# Side-chain swaps in a minibinder against a Luteimonas polyketide cyclase

The target was a polyketide cyclase from Luteimonas.

Target sequence: MQLPDTIASFFAIGNGADPAGLRDCFTANAVVQDERQTHTGIAAIESWLADARAASEWRAEPFGIAGDADHPVVQVHLSGSFPGSPVTLAYRFAMVDGRIAALEIR

Starting binder sequence: GYGSRKQGLDEEEMAEGYTDLIFDLTEARSKGEKPTEEMREFLEYLIKNEKDPDVKEVRKTAYAEFILN

In silico complex, binder last:
Amino acid sequence: MQLPDTIASFFAIGNGADPAGLRDCFTANAVVQDERQTHTGIAAIESWLADARAASEWRAEPFGIAGDADHPVVQVHLSGSFPGSPVTLAYRFAMVDGRIAALEIR
Amino acid sequence: GYGSRKQGLDEEEMAEGYTDLIFDLTEARSKGEKPTEEMREFLEYLIKNEKDPDVKEVRKTAYAEFILN
């Protein structure tokens, strides 16, 4: 299965690639909703991912993709040192011009 | 369901509403449709009532991107 380039970059960065490219994955108006927490704008999204990486060691492995190109849903195995590992999550994206305008993880 | 701008949403409700709105605005764009009056009015409500200046600026960027363009 192949991921859109921007989404692949997002997962690579979360899995330890250079975070400098994270801002290029998102639109200026982007939002991430992770469980019941909402992170609005690029700076908040960068902090969200940095905090998540600092809190525990984890790896997100995409294993399926569905939906149309503008609203892909990626199925993810999330594993790591956190309580309850491993889990399966759905990453729901809204894409504008190849960048992430919204991401909802549940 | 965006016609409830007079309900006095708290910050979490506004943030969840903004997320839903971005999904709906991108879907409308995907279909070649303009935002509805309700979508525009709700985004105006979210901008007006947001107390965090950084979040307010992001929502203004969304207004420029989706409403003005």
């Amino acid at each position: 299965m192949q991921l859109p380039d921007t989404i692949a970059s997002f997962f690579a960065i979360g899995n330890g690639a250079d975070p400098a490219g994270l801002r290029d994955c998102f639109t200026a108006n982007a939002v991430v909703q992770d469980e019941r927490q909402t992170h609005t704008g690029i700076a908040a999204i960068e902090s969200w991912l940095a905090d998540a990486r600092a809190a525990s060691e984890w790896r997100a492995e995409p294993f399926g993709i569905a939906g149309d190109a503008d609203h892909p849903v990626v199925q993810v195995h999330l594993s790591g040192s956190f309580p309850g590992s491993p889990v399966t999550l759905a990453y729901r994206f809204a894409m504008v011009d190849g960048r992430i305008a919204a991401l909802e993880i549940r | 369901g965006y016609g409830s701008r007079k309900q006095g949403l708290d910050e979490e409700e506004m943030a969840e509403g903004y997320t839903d709105l971005i999904f709906d605005l991108t879907e409308a764009r995907s279909k070649g449709e303009k935002p509805t009056e309700e979508m525009r009015e709700f985004l105006e409500y979210l901008i007006k009532n947001e107390k965090d200046p950084d979040v307010k600026e992001v929502r203004k960027t969304a207004y420029a991107e989706f409403i003005l363009n």

All structures and outcomes below are computed predictions, and none was tested experimentally.

## E16S + I22V

In the binder's first helix, E16 grazed target Q33, and I22 lay against target A101 and A102. This mutant was judged neutral for predicted binding and was not kept. S16 brushed Q33 and T38, while V22 retained both alanine contacts. Valine is shorter than isoleucine but still branched and nonpolar, which probably sufficed here.

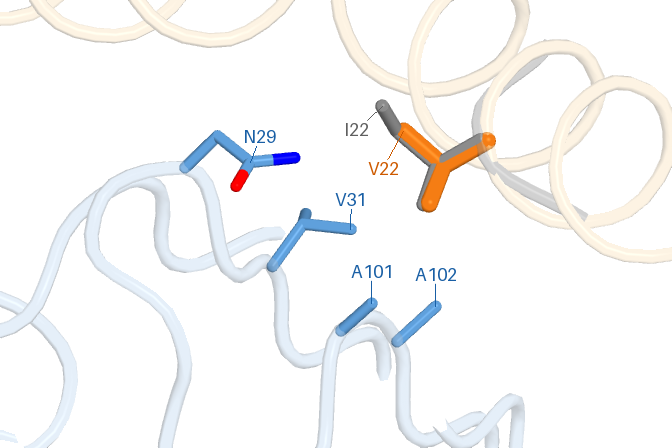
I22V near target V31, A101 and A102, with the old side chain gray, the new one orange and target residues blue. Here and below, any dashes link polar atoms that lie close in one sampled model; the text counts only contacts that most of the models share.

## Y18I + I22T

Binder Y18, also in helix 1, hydrogen-bonded to the backbone of target N29 and rested on V31 and T40, while I22 covered the alanine pair. Predicted binding placed the mutant below the best design so far. I18 reached only target T38, and T22 touched V31 and A102 but not A101. Losing the tyrosine's hydrogen bond and putting a hydroxyl on a nonpolar patch could each have contributed.

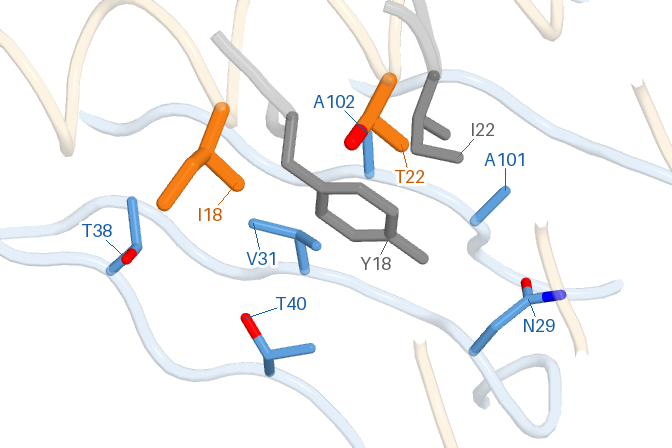
Y18I + I22T with target N29, V31, T38, T40, A101 and A102.

## A62G

A62, in binder helix 3, sat against target N29. The predicted effect of the swap was inconsequential, and it was not adopted. G62 only skimmed N29, and binder Y18 lost its contact with target T40. The alanine methyl group apparently contributed little.

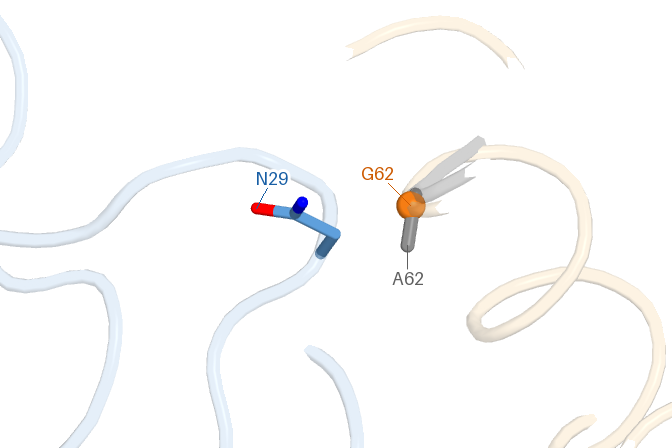
A62G beside target N29.

## E65Y

Binder E65, in helix 3, lay near the like-charged target D97. Modelled affinity after E65Y stood below that of the best design so far. Y65 removed the charge pairing, hydrogen-bonded to D97 and touched V96. However, binder S30 lost its hydrogen bond to target D70, and binder T61 left target A28. The bulky ring may have shifted the binder enough to outweigh its local gains.

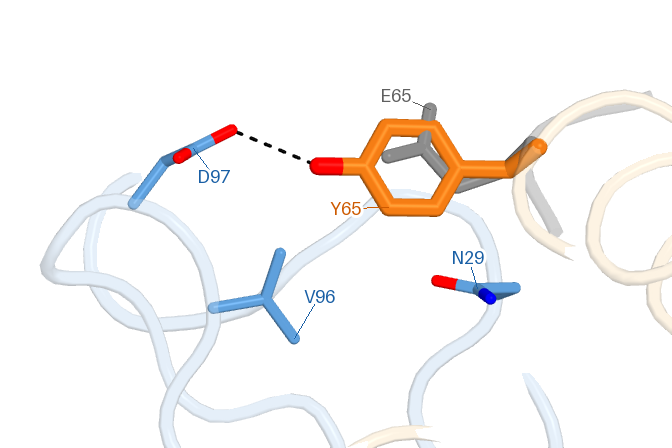
E65Y with target N29, V96 and D97.

## A15M

A15, in binder helix 1, rested on target T38. When methionine was introduced, predicted binding weakened. M15 still touched T38 and gained no new partner. The contacts did not explain the loss, although the site may favor a small side chain.

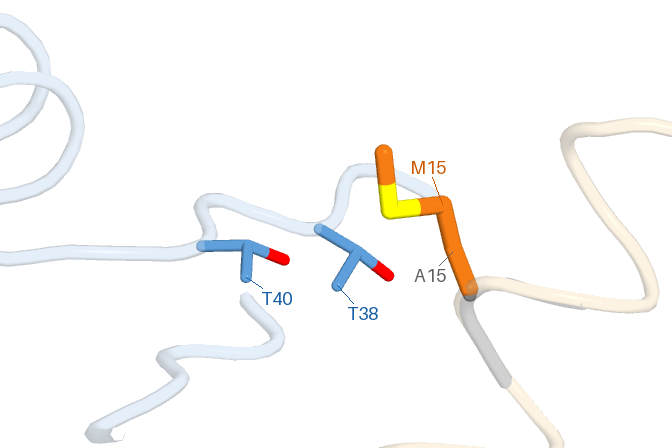
A15M near target T38 and T40.

## Y18T + F23A

Binder Y18 engaged target N29, V31 and T40, and F23 in the same helix spanned target R92, F93, A94, A102 and E104. This mutant was predicted to lose heavily in binding. It could not be placed reliably on the target, so no new contacts could be assigned. Removing both rings probably stripped away much of the interface, but their separate shares were unresolved.

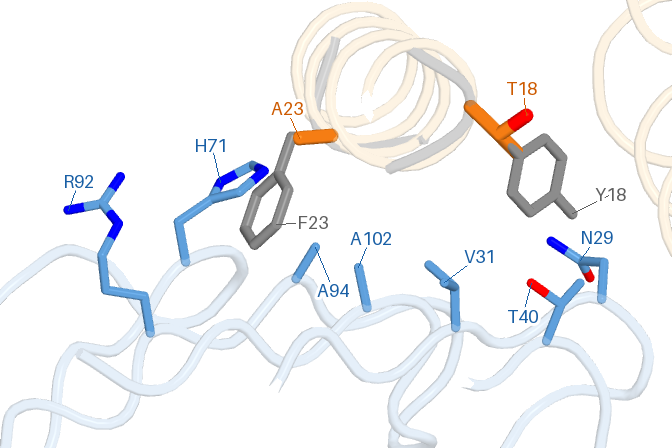
Y18T + F23A overlaid on the earlier design's pose, with target N29, V31, T40, H71, R92, A94 and A102.

## A15Y + Y18Q

Binder A15 touched target T38, and Y18 bridged target V31, T40 and the N29 backbone. The prediction put this mutant far below the best design so far. Y15 still met only T38. Q18 kept V31 and hydrogen-bonded to T40, but lost the bond to N29. Bulk at position 15 may have hurt, as with A15M, and glutamine may have been a poor substitute for the ring.

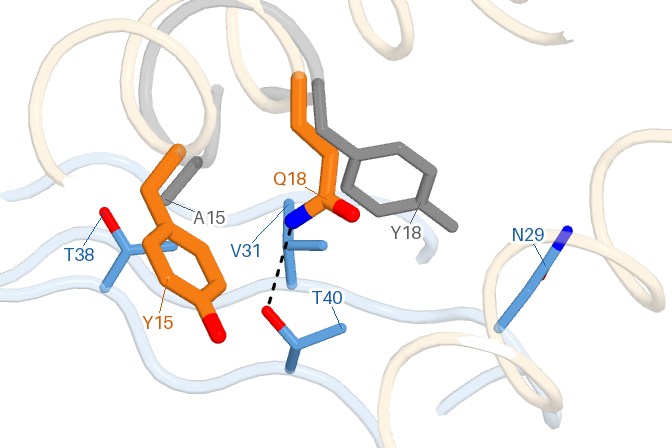
A15Y + Y18Q with target N29, V31, T38 and T40.

## F23T + E27L

Binder F23 lay across the target strands around A94 and A102, and E27, one helical turn along, touched target H71. The computed effect on binding was strongly detrimental. No dependable bound arrangement emerged. Threonine was probably too small to replace the ring, although the role of E27L was not isolated.

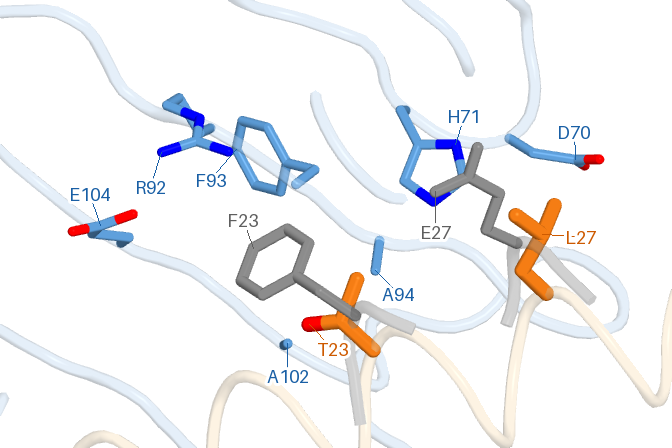
F23T + E27L with target D70, H71, R92, F93, A94, A102 and E104.

## I22A

Binder I22 covered target A101 and A102. Predicted affinity after this swap fell below that of the best design so far. A22 made only glancing contact with V31 and A102, and binder T26 lost its hydrogen bond to target H71. Together with the tolerated valine, this suggested that the position needed more nonpolar bulk than a methyl group.

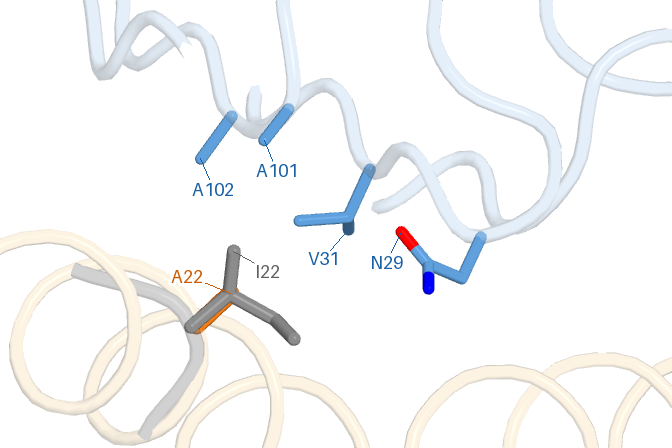
I22A near target N29, V31, A101 and A102.

## F23Y

The ring of binder F23 contacted target R92, F93, A94, A102 and E104. Adding a hydroxyl to it weakened predicted binding greatly. Y23 retained only A94, and binder S30 lost its hydrogen bond to target D70. The site seemed to accommodate a polar tip on the ring poorly.

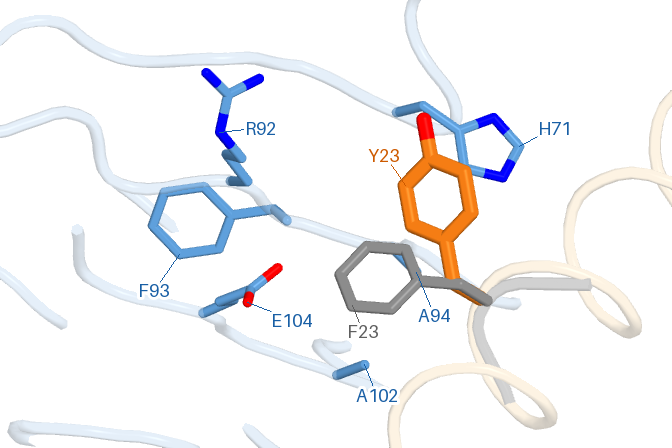
F23Y with target H71, R92, F93, A94, A102 and E104.

## G1S + R40K

Neither G1, at the binder's N-terminus, nor R40, in its second helix, had a persistent target contact. The mutant was neutral for predicted binding and was set aside. Both new residues also stayed clear of the target, consistent with mild changes outside the interface.

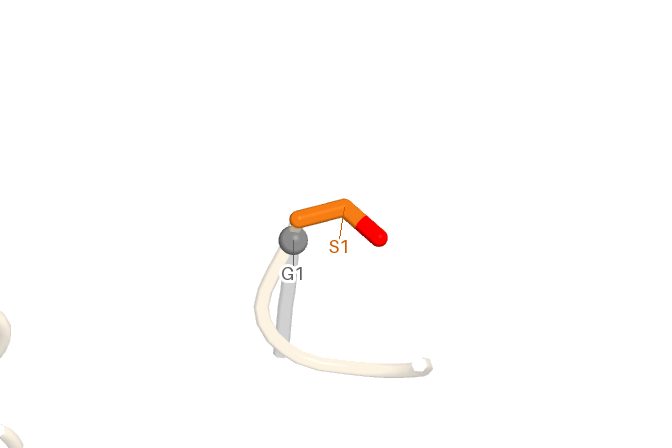
G1S, with no target residue close enough to draw.

## Q7Y

Q7, in the binder's N-terminal loop, made no lasting contact with the target. Predicted binding placed Q7Y above the best design so far, and the swap was carried into all later mutants. Y7 made no lasting contact either, so the contacts left the gain unexplained.

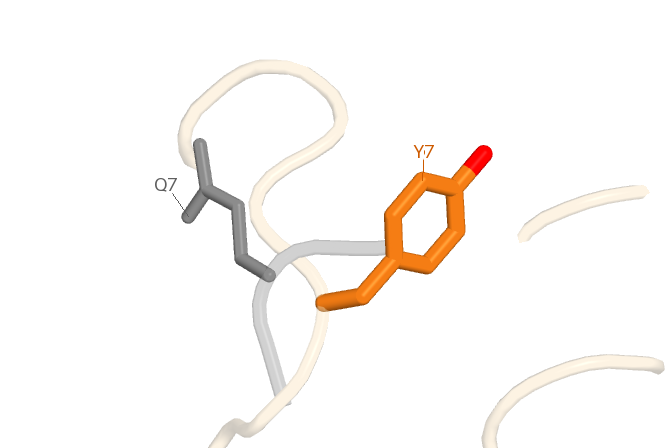
Q7Y, with no target residue within drawing range.

## F23M + E27L

In the Q7Y design, binder F23 held its usual site around target A94 and A102, while E27 only brushed target H71. The predicted effect of the pair was severely detrimental. M23 kept R92, F93, A94 and A102 but lost E104. Both new residues formed backbone hydrogen bonds with H71, while binder T26 lost its own bond to that histidine. Flexible methionine may have matched the surface less well than a flat ring.

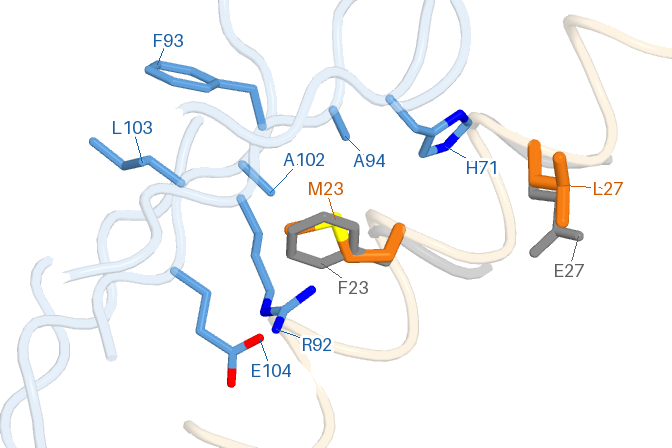
F23M + E27L with target H71, R92, F93, A94, A102, L103 and E104.

## T19I + F23Y

Binder T19, in helix 1, touched target V31 and hydrogen-bonded to Q33, and F23 occupied the neighboring strand surface. Expected affinity stood far below that of the best design so far. I19 gave up the Q33 bond and reached A102 and E104. Y23 made broad contact this time and bonded to the R92 backbone, but binder T26 lost its H71 bond and V96 contact. Because F23Y alone had also fared badly, it was the likelier cause.

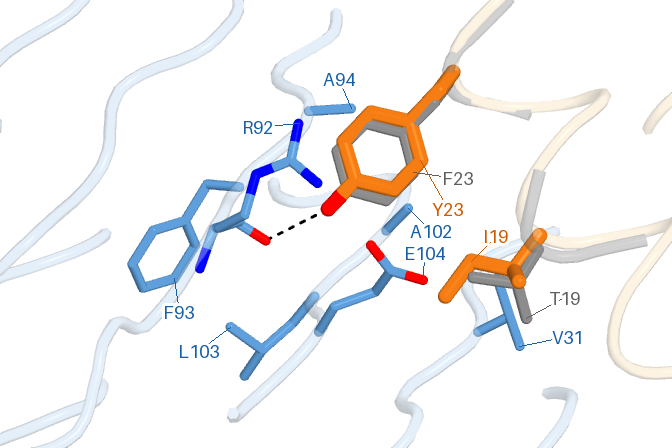
T19I + F23Y with target V31, R92, F93, A94, A102, L103 and E104.

## E27R + V58L

Binder E27 grazed target H71, and V58, in helix 3, rested against target N29, T40 and G41. These swaps left predicted binding essentially unchanged and were not retained. R27 leaned on H71 and formed a backbone hydrogen bond with it, while L58 lost G41. Binder T61 and E65 gained hydrogen bonds to target N29, but binder A62 lost contact with it. Gains and losses may have cancelled.

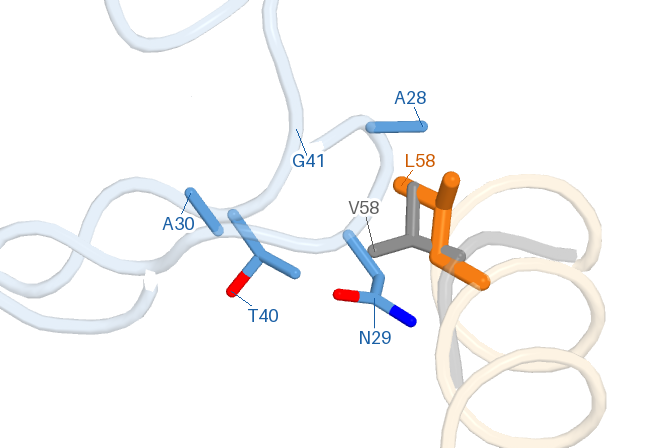
V58L with target A28, N29, A30, T40 and G41.

## F23W + S30A

Binder F23 sat over target A94 and its neighbors, and S30, further along helix 1, touched target D70. The mutant was predicted to bind far more weakly. A30 kept D70, and W23 gained H71 but lost E104. Binder I22 also lost target A102, and binder V55 lost target T40. The larger indole may have pushed the helices out of position, though S30A was not tried alone.

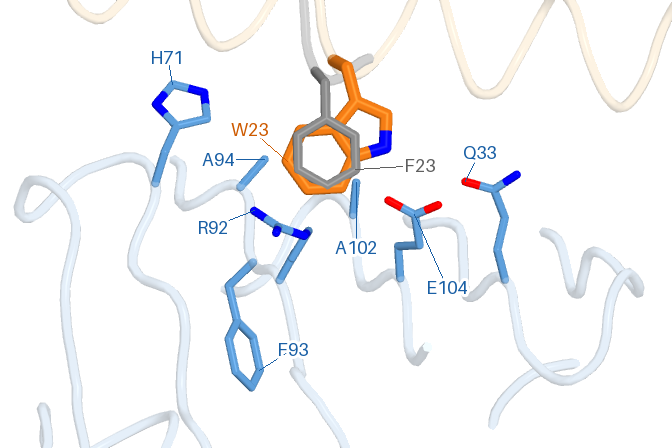
F23W with target Q33, H71, R92, F93, A94, A102 and E104.

## R29K + R59Y

Binder R29, in helix 1, skimmed target V96, and binder R59, in helix 3, had no stable target contact. The prediction placed this mutant above the best design so far, and both swaps were kept. K29 still skimmed V96, and Y59 lightly touched target T40. Binder E12 gained a hydrogen bond to target T38, although binder D20 came near the like-charged target E104. A small repositioning may have helped, but neither swap could be credited separately.

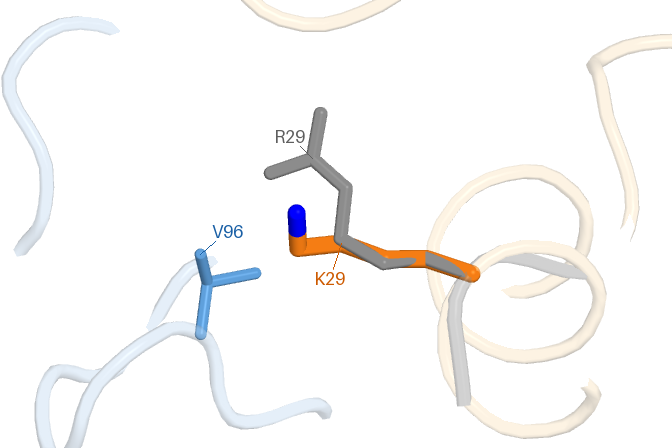
R29K beside target V96.

## The resulting design

The best design overall carried Q7Y + R29K + R59Y. It was predicted to bind far better than the start, with a confidently modelled interface.

Final binder sequence: GYGSRKYGLDEEEMAEGYTDLIFDLTEAKSKGEKPTEEMREFLEYLIKNEKDPDVKEVYKTAYAEFILN

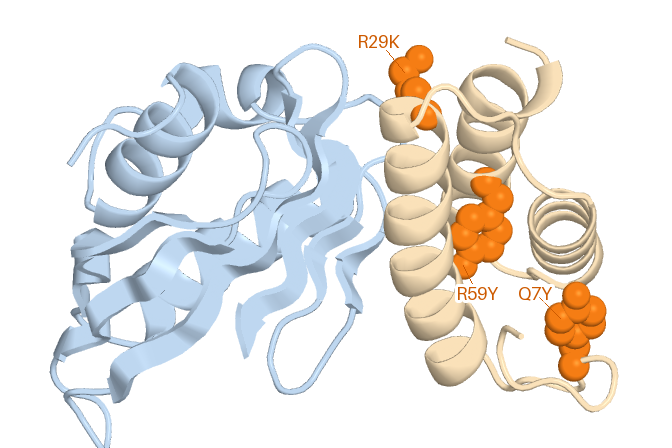
The final complex, with the target pale blue, the binder pale orange and side chains that differ from the start as orange spheres.

## What the predictions favored

The predictions favored an interface carried by binder helix 1, with phenylalanine at position 23 over target R92, F93, A94, A102 and E104. Every mutant replacing it fared far worse, although only tyrosine was tried alone. Position 22 suited a branched nonpolar residue, isoleucine or valine, against target A101 and A102. Position 18 appeared to suit tyrosine, which combined contact on target V31 and T40 with a bond to the N29 backbone, but it was never changed in isolation. Position 15 favored small alanine against target T38.

Binder E12, T19 and T26 supplied hydrogen bonds to target T38, Q33 and H71, respectively. From helix 3, V55, V58, T61 and A62 added support around target N29 and T40, with leucine at 58 and glycine at 62 tolerated.

The predictions argued against replacing F23 or Y18, shrinking I22 to alanine, enlarging A15 and placing tyrosine at 65. Extra contacts alone did not ensure a predicted gain, and the retained swaps all lay at the edge of the interface or outside it, leaving its central residues intact.